Engineer: The target is a phage protein from Flavobacteriaceae, possibly one domain of it: MNNIKAQKLLNKIQRDLMRNGIITNTLVNDLKELRPLVVEEGQPLLAKVIRLTYEHVEAYDSFNIAIPGDDPVEEGEEAPVQEETTGQESLDYLLSLMADPSNRVNEIELREYVNAFNEYAEEN

The starting minibinder is: NLPPLSSENLQITIRFRRPYQLAMNSKDGKKKARYQKFAKKALAKLKKRVSGAELREIVREVKALN

Predicted starting complex, target first:
Amino acid sequence: MNNIKAQKLLNKIQRDLMRNGIITNTLVNDLKELRPLVVEEGQPLLAKVIRLTYEHVEAYDSFNIAIPGDDPVEEGEEAPVQEETTGQESLDYLLSLMADPSNRVNEIELREYVNAFNEYAEEN
Amino acid sequence: NLPPLSSENLQITIRFRRPYQLAMNSKDGKKKARYQKFAKKALAKLKKRVSGAELREIVREVKALN
């Protein structure tokens, strides 16, 4: 994000989440305000992720997307960390990815969240 | 900015970054310790697979996520 207004709004959203948890109406309205700023910056992946986020929170009154799982790299490895995370922890992580969408690792993880949103919607 | 990494090393970097970030933000001591254990395990794997210079850059970029 290069827009100072978008950066400040994202920081506010993340602070509110950490202080108060998920407050559906406030979170949804703030994300709906953030999305046009991101579209204006020409970041279609981030704009899609923001939309999927507020649609999910509005529909379920919660954030139910776990951090996307890692494939085991070696046999006998412990279960992926995603099985132990809360929705609030997952959303906080997702918001951190939004801060720098041009980072290649962040882009990969944002796309994994898109897949997770779509999978959740098909099953619920 | 991360250095150029193979697909496998990139996956291990993500396996380091996720629990590292979760530990930084955790208010629960048991969860924090568990996340730190996963992050240390992934970091140990990276140490075996990348140069010392690459490892320092990966760690710097992971810490900058906050």
């Amino acid at each position: 994000m290069n827009n100072i207004k978008a950066q400040k709004l994202l920081n506010k959203i993340q602070r509110d989440l950490m202080r108060n948890g998920i407050i559906t109406n406030t979170l949804v309205n703030d994300l709906k305000e953030l999305r046009p700023l991101v579209v204006e910056e020409g970041q279609p992946l981030l704009a899609k992720v923001i939309r999927l986020t507020y649609e999910h929170v509005e529909a379920y009154d919660s954030f139910n997307i776990a951090i996307p799982g890692d494939d085991p790299v070696e046999e006998g490895e412990e279960a992926p960390v995603q099985e132990e995370t809360t929705g609030q922890e997952s959303l906080d992580y997702l918001l951190s990815l939004m801060a720098d969408p041009s980072n290649r690792v962040n882009e990969i993880e944002l796309r994994e969240y898109v897949n997770a949103f779509n999978e959740y919607a098909e099953e619920n | 900015n991360l250095p150029p990494l193979s697909s496998e090393n990139l996956q291990i970097t993500i396996r380091f970054r996720r629990p590292y970030q979760l530990a930084m933000n955790s208010k629960d001591g048991k969860k924090k310790a568990r996340y730190q254990k996963f992050a240390k395990k992934a970091l140990a794997k990276l140490k075996k697979r990348v140069s010392g210079a690459e490892l320092r850059e990966i760690v710097r970029e992971v810490k900058a996520l906050n």

Analyst: All structures and binding outcomes here are computational estimates, and none has been measured.

Engineer: What does p.Asn25Leu do in the binder's first helix?

Analyst: Predicted affinity is essentially unchanged, so the starting design remains the running best. Asn25 hydrogen-bonds to target Asp92, whereas leucine can only rest against it. Trading that polar contact for a nonpolar one brings no evident gain.

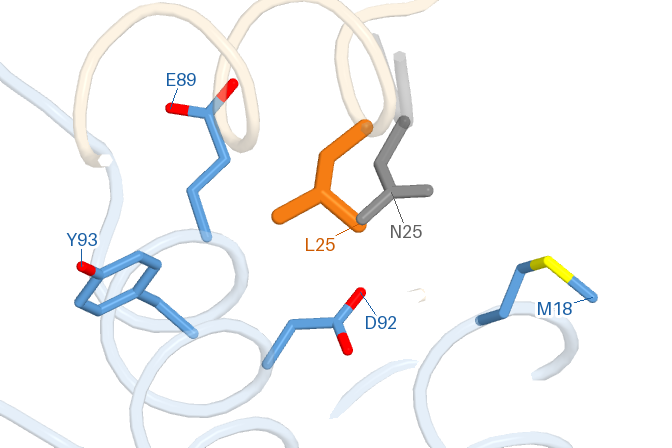
The p.Asn25Leu edit near target Asp92 and Tyr93, with the old side chain gray, the new one orange and target residues blue. The close-ups each come from a single predicted structure, whose polar contacts are dashed; the text follows the consensus of the predictions, so the two can differ.

Engineer: And p.Gln21Phe, a turn earlier on that helix?

Analyst: It ranks far better and becomes the running best. Glutamine lies against target Tyr93, while phenylalanine spans target Asp92, Tyr93 and Ser96. The broad ring probably covers this helical surface more fully, outweighing losses that include binder Asn25's hydrogen bond.

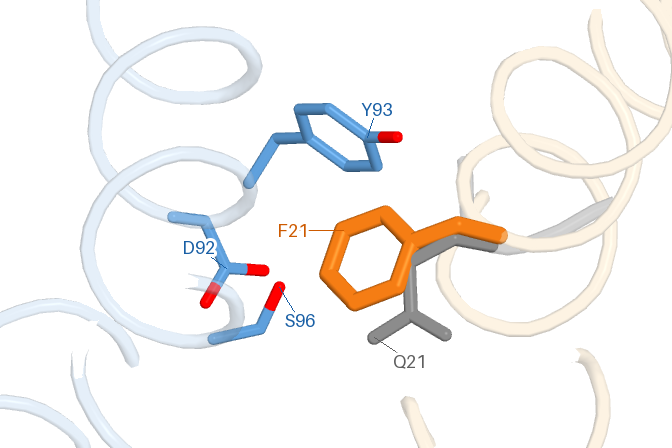
The p.Gln21Phe edit with target Asp92, Tyr93 and Ser96.

Engineer: How about p.Asn25Arg/p.Tyr35Arg, across the first and second helices?

Analyst: Predicted affinity increases greatly, and both edits join Phe21 in the running best. Where Asn25 only grazes target Asp92, Arg25 lies against it and forms a salt bridge. Tyr35 touches target Val81 and hydrogen-bonds to target Glu89; Arg35 instead makes a salt bridge to Glu89, which binder Lys31 gives up, and a hydrogen bond to the target's Glu84 backbone. Positive charge seems to suit this acidic surface, though this mutant cannot divide the credit.

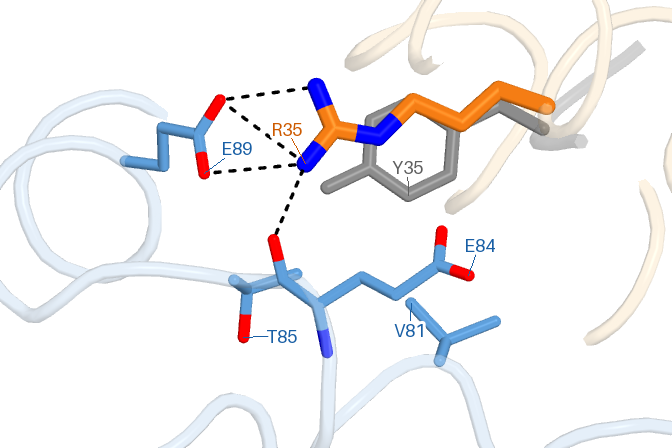
The p.Tyr35Arg edit with target Val81, Glu84, Thr85 and Glu89.

Engineer: What happens with p.Phe38Lys/p.Glu54Met, in the second and third helices?

Analyst: The pair is computed to be strongly unfavorable and is dropped. Phe38 rests against target Glu78, but lysine finds no lasting partner. Neither does Met54, although Glu54 only brushes target Arg104 to begin with. That makes position 38 the likelier cause, without isolating it.

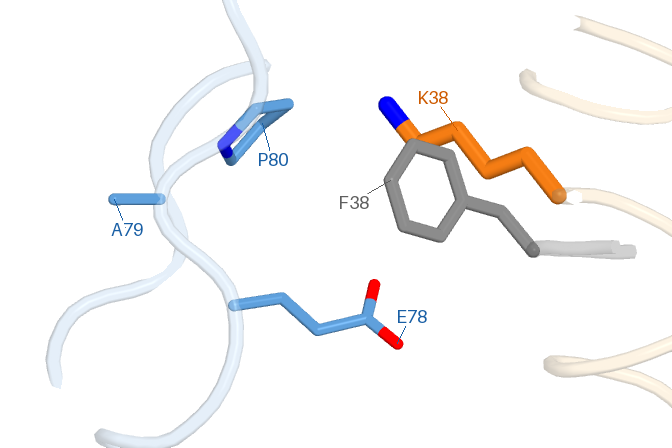
The p.Phe38Lys edit with target Glu78, Ala79 and Pro80.

Engineer: What about p.Leu5Phe, in the binder's opening loop?

Analyst: It ranks about the same, so Leu5 stays. The side chain's contact shifts from target Arg104 to neighboring Val105, so the larger ring appears simply to exchange partners.

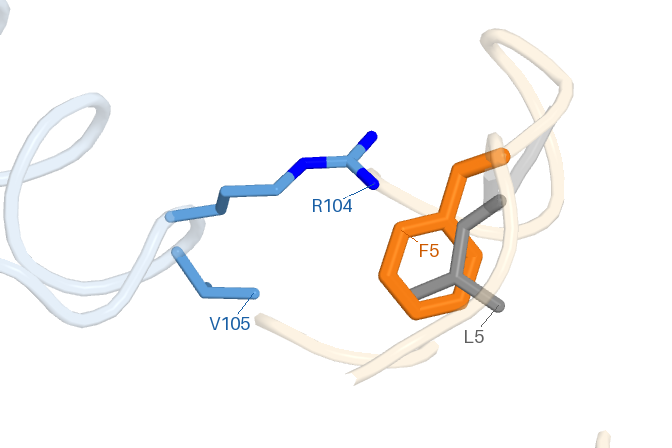
The p.Leu5Phe edit with target Arg104 and Val105.

Engineer: And p.Leu65Val, near the end of the third helix?

Analyst: This is predicted to impair binding and is not kept. Leu65 sits against target Ser96 and also hydrogen-bonds to it through its own backbone. Valine hardly reaches that serine. Being shorter and branched close to the backbone, it may hold this helix end less well against the target.

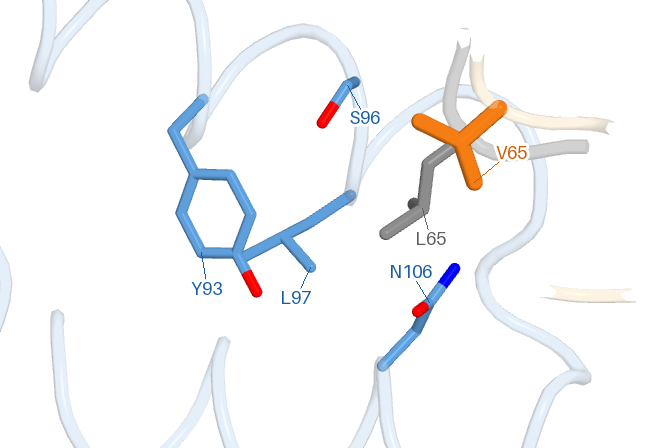
The p.Leu65Val edit with target Tyr93, Ser96, Leu97 and Asn106.

Engineer: How does p.Arg34Met/p.Phe38Lys fare, with both edits in the second helix?

Analyst: Predicted affinity decreases sharply, and the running best stands. Methionine gives up Arg34's salt bridge to target Glu84 and only skims target Gln82. Lys38 loses the ring's contact with target Glu78 and scarcely meets target Asp70. Binder Lys45 also loses its salt bridge to target Glu77. From this mutant alone, either edit could be responsible.

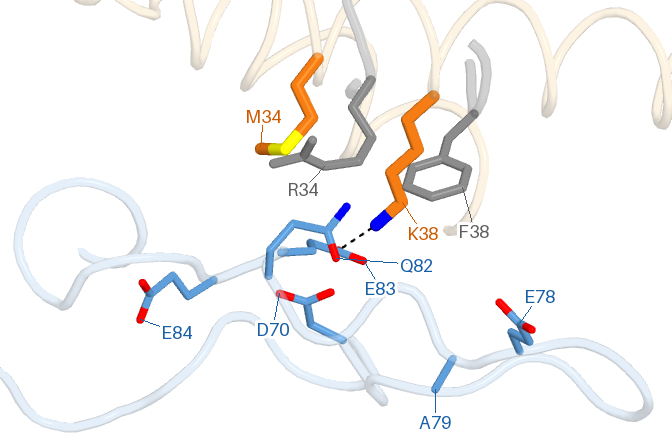
The p.Arg34Met/p.Phe38Lys edits with target Asp70, Glu78, Gln82 and Glu84.

Engineer: Then what does p.Arg34Met do by itself?

Analyst: It is computed to be roughly neutral, and Arg34 is retained. Met34 has no stable target contact, while binder Lys31 moves against target Glu84. The salt bridge from position 34 therefore looks dispensable, which points to p.Phe38Lys as the main liability in the preceding pair.

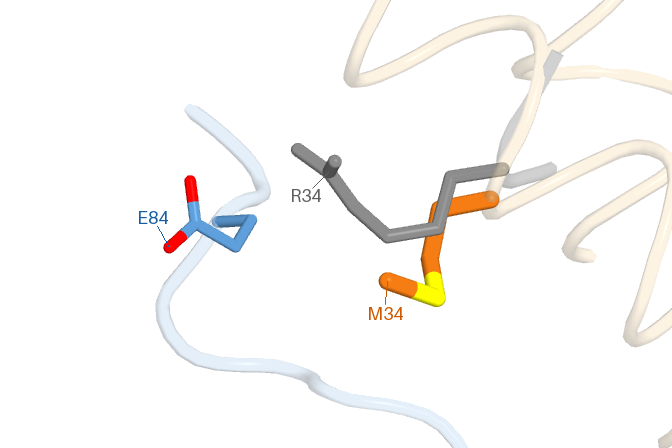
The p.Arg34Met edit with target Glu84.

Engineer: Back in the first helix, what about p.Arg25Leu?

Analyst: That mutant ranks worse, so arginine stays. Leucine touches target Glu89 and Asp92 but cannot reproduce the salt bridge to Asp92. This suggests that Arg25 contributes in its own right, and that nonpolar contact is a poorer match for these carboxylates.

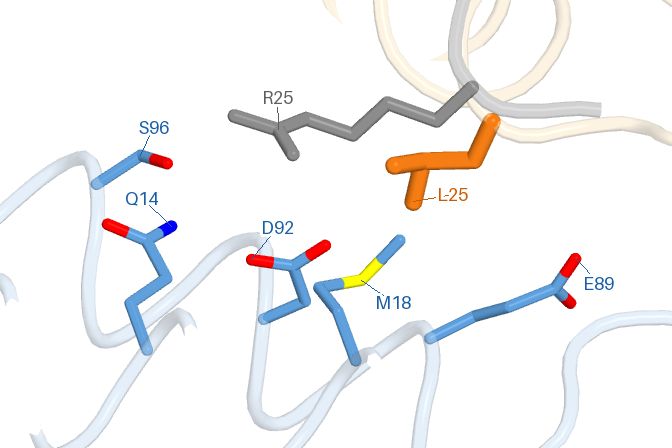
The p.Arg25Leu edit with target Met18, Glu89 and Asp92.

Engineer: And p.Arg25Gln/p.Phe38Arg?

Analyst: Predicted affinity holds about level, and neither edit is carried forward. Gln25 loses the salt bridge and most contact with target Asp92. Arg38 leaves target Glu78 to form a salt bridge with target Glu83 and a hydrogen bond to the target's Val81 backbone. A gain at 38 may offset a loss at 25, though neither is isolated. Unlike lysine, arginine finds steady partners from position 38.

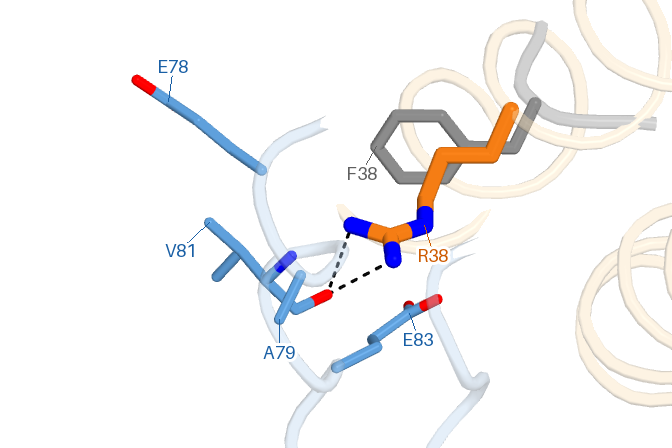
The p.Phe38Arg edit with target Glu78, Val81 and Glu83.

Engineer: What does p.Leu65Phe do in the third helix?

Analyst: It is computed to be unfavorable and is set aside. The ring reaches target Tyr93 and Leu97 as well as Ser96, but the backbone hydrogen bond disappears, and binder Phe21 loses contact with that serine. The extra bulk may disturb the neighboring fit, even as it touches more of the target.

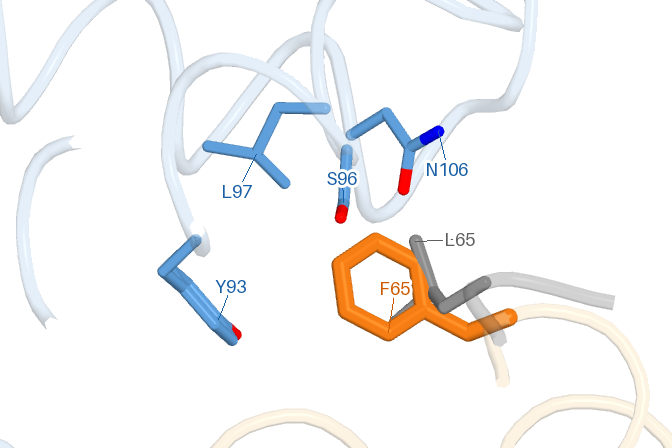
The p.Leu65Phe edit with target Tyr93, Ser96 and Leu97.

Engineer: How about p.Leu5Tyr/p.Glu61His, in the opening loop and third helix?

Analyst: The ranking hardly moves, leaving the running best as it is. Tyr5 shifts from target Arg104 to Val105, as phenylalanine does. His61 preserves glutamate's hydrogen bond to target Asn103, so that contact does not seem to require a negative charge.

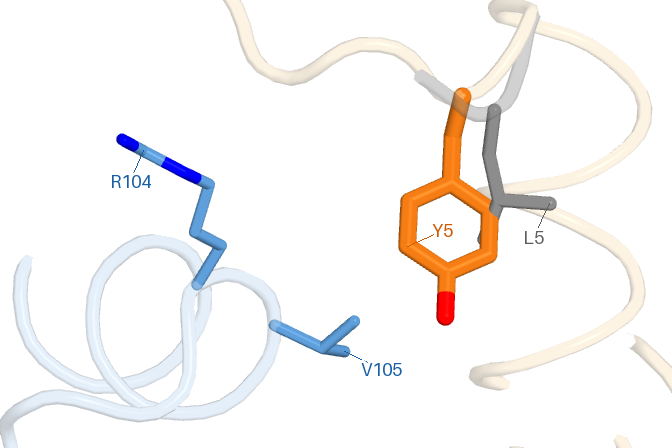
The p.Leu5Tyr edit with target Arg104 and Val105.

Engineer: And p.Asn9Val, early in the first helix?

Analyst: It is predicted to impair binding severely, so Asn9 stays. Neither side chain has a persistent target contact, so direct contacts do not explain this. Elsewhere, binder Leu10 moves from target Val105 and Ile108 to Arg104, and binder Leu65 loses its backbone hydrogen bond. Valine might alter how the helix starts or sits, but that is conjecture.

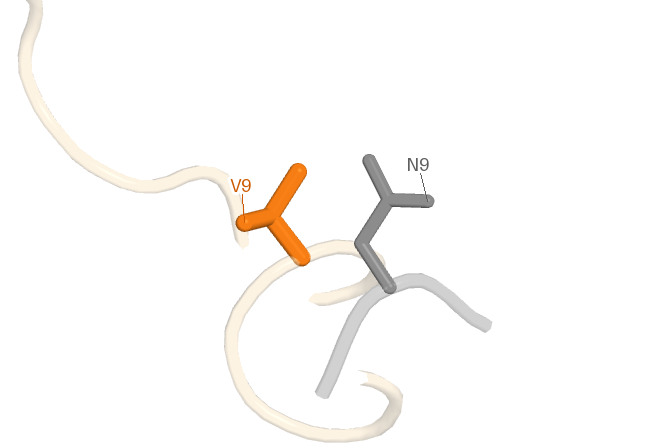
The p.Asn9Val edit, with no target residue near enough to be drawn.

Engineer: What comes of p.Ile14Tyr/p.Lys31Leu, in the first and second helices?

Analyst: Together they are computed to make little difference and are not adopted. Ile14 lies against target Val105 and Glu109; tyrosine keeps Glu109, leaves Val105 and hydrogen-bonds to target Glu112, plausibly an even trade. Leu31 gives up only lysine's marginal contact with target Glu84.

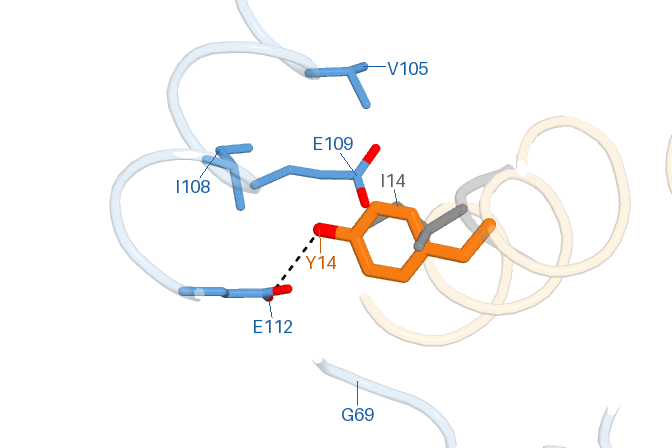
The p.Ile14Tyr edit with target Val105, Glu109 and Glu112.

Engineer: What about p.Leu10Asp, in the first helix?

Analyst: It ranks alongside the running best, which keeps Leu10. Leucine nestles against target Val105 and Ile108. Aspartate retains the Ile108 contact and forms a salt bridge with target Arg104, which may compensate for the lost hydrophobic contact.

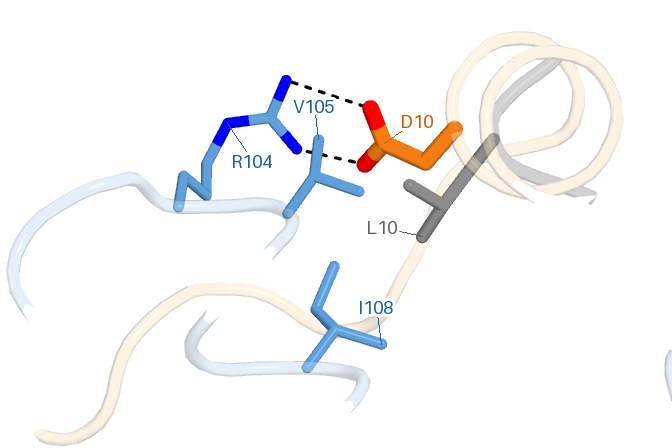
The p.Leu10Asp edit with target Arg104, Val105 and Ile108.

Engineer: How does p.Arg25Lys compare?

Analyst: It ranks far worse and is discarded. Lysine keeps the salt bridge to target Asp92 but loses arginine's close fit against it, so charge alone seems insufficient. Arginine's flat guanidinium group may matter, although the contacts do not explain why lysine costs more than leucine.

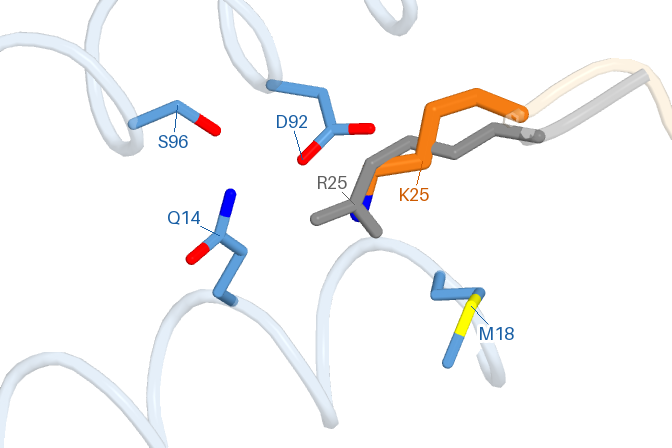
The p.Arg25Lys edit with target Met18, Asp92 and Ser96.

Engineer: And p.Leu65Tyr?

Analyst: Predicted affinity decreases, so Leu65 remains. Tyrosine makes only glancing contact with target Ser96 and Asn106 and, like valine and phenylalanine, loses the backbone hydrogen bond. Leucine's size and shape probably help position that backbone.

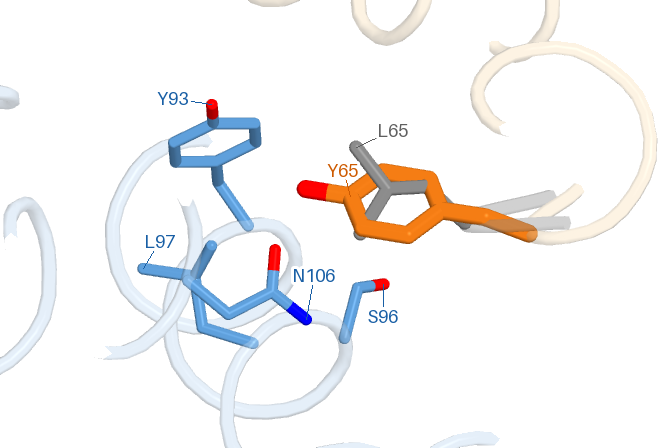
The p.Leu65Tyr edit with target Tyr93, Ser96, Leu97 and Asn106.

Engineer: Which design is best overall?

Analyst: The p.Gln21Phe/p.Asn25Arg/p.Tyr35Arg mutant, which ranks far better than the start and has a confidently predicted interface: NLPPLSSENLQITIRFRRPYFLAMRSKDGKKKARRQKFAKKALAKLKKRVSGAELREIVREVKALN

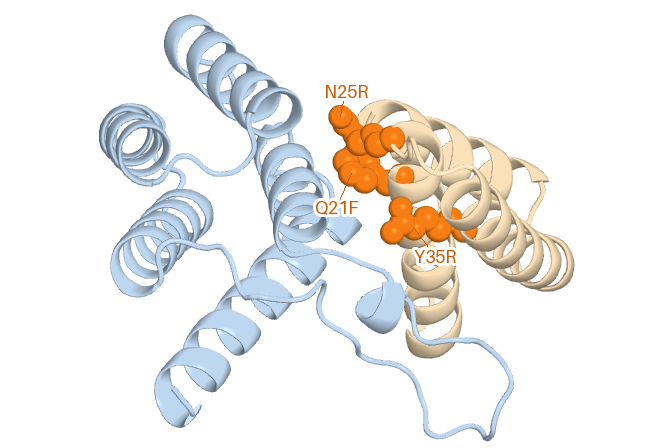
The whole final complex, with the target pale blue, the binder pale orange and side chains that differ from the start as orange spheres.

Engineer: What does this target want from a binder?

Analyst: The predictions favor a close fit over target Asp92, Tyr93 and Ser96, with arginines facing the nearby acids. On the binder, that means an aromatic ring at 21, arginine at 25 and leucine at 65. Arginine at 35, facing target Glu89, fits the pattern, though its benefit is seen only alongside Arg25. Position 38 suits phenylalanine, with arginine a possible alternative.

In the modelled complex, binder Arg17 and Arg18 also form salt bridges to target Glu109, Arg18 to target Glu112, and binder Lys45 to target Glu77, but no edit tests them. Binder Leu10 and Ile14 cover the patch around target Val105. Those positions, along with 5, 31, 34 and 61, accept the replacements tried, some only as pairs, without predicted gain.

The predictions argue against lysine or leucine in place of Arg25, lysine at 38, valine or the aromatics tried at 65, and valine at 9, even though that position makes no steady contact. Even on this acidic surface, they favor positive charge only where the side chain's shape also fits.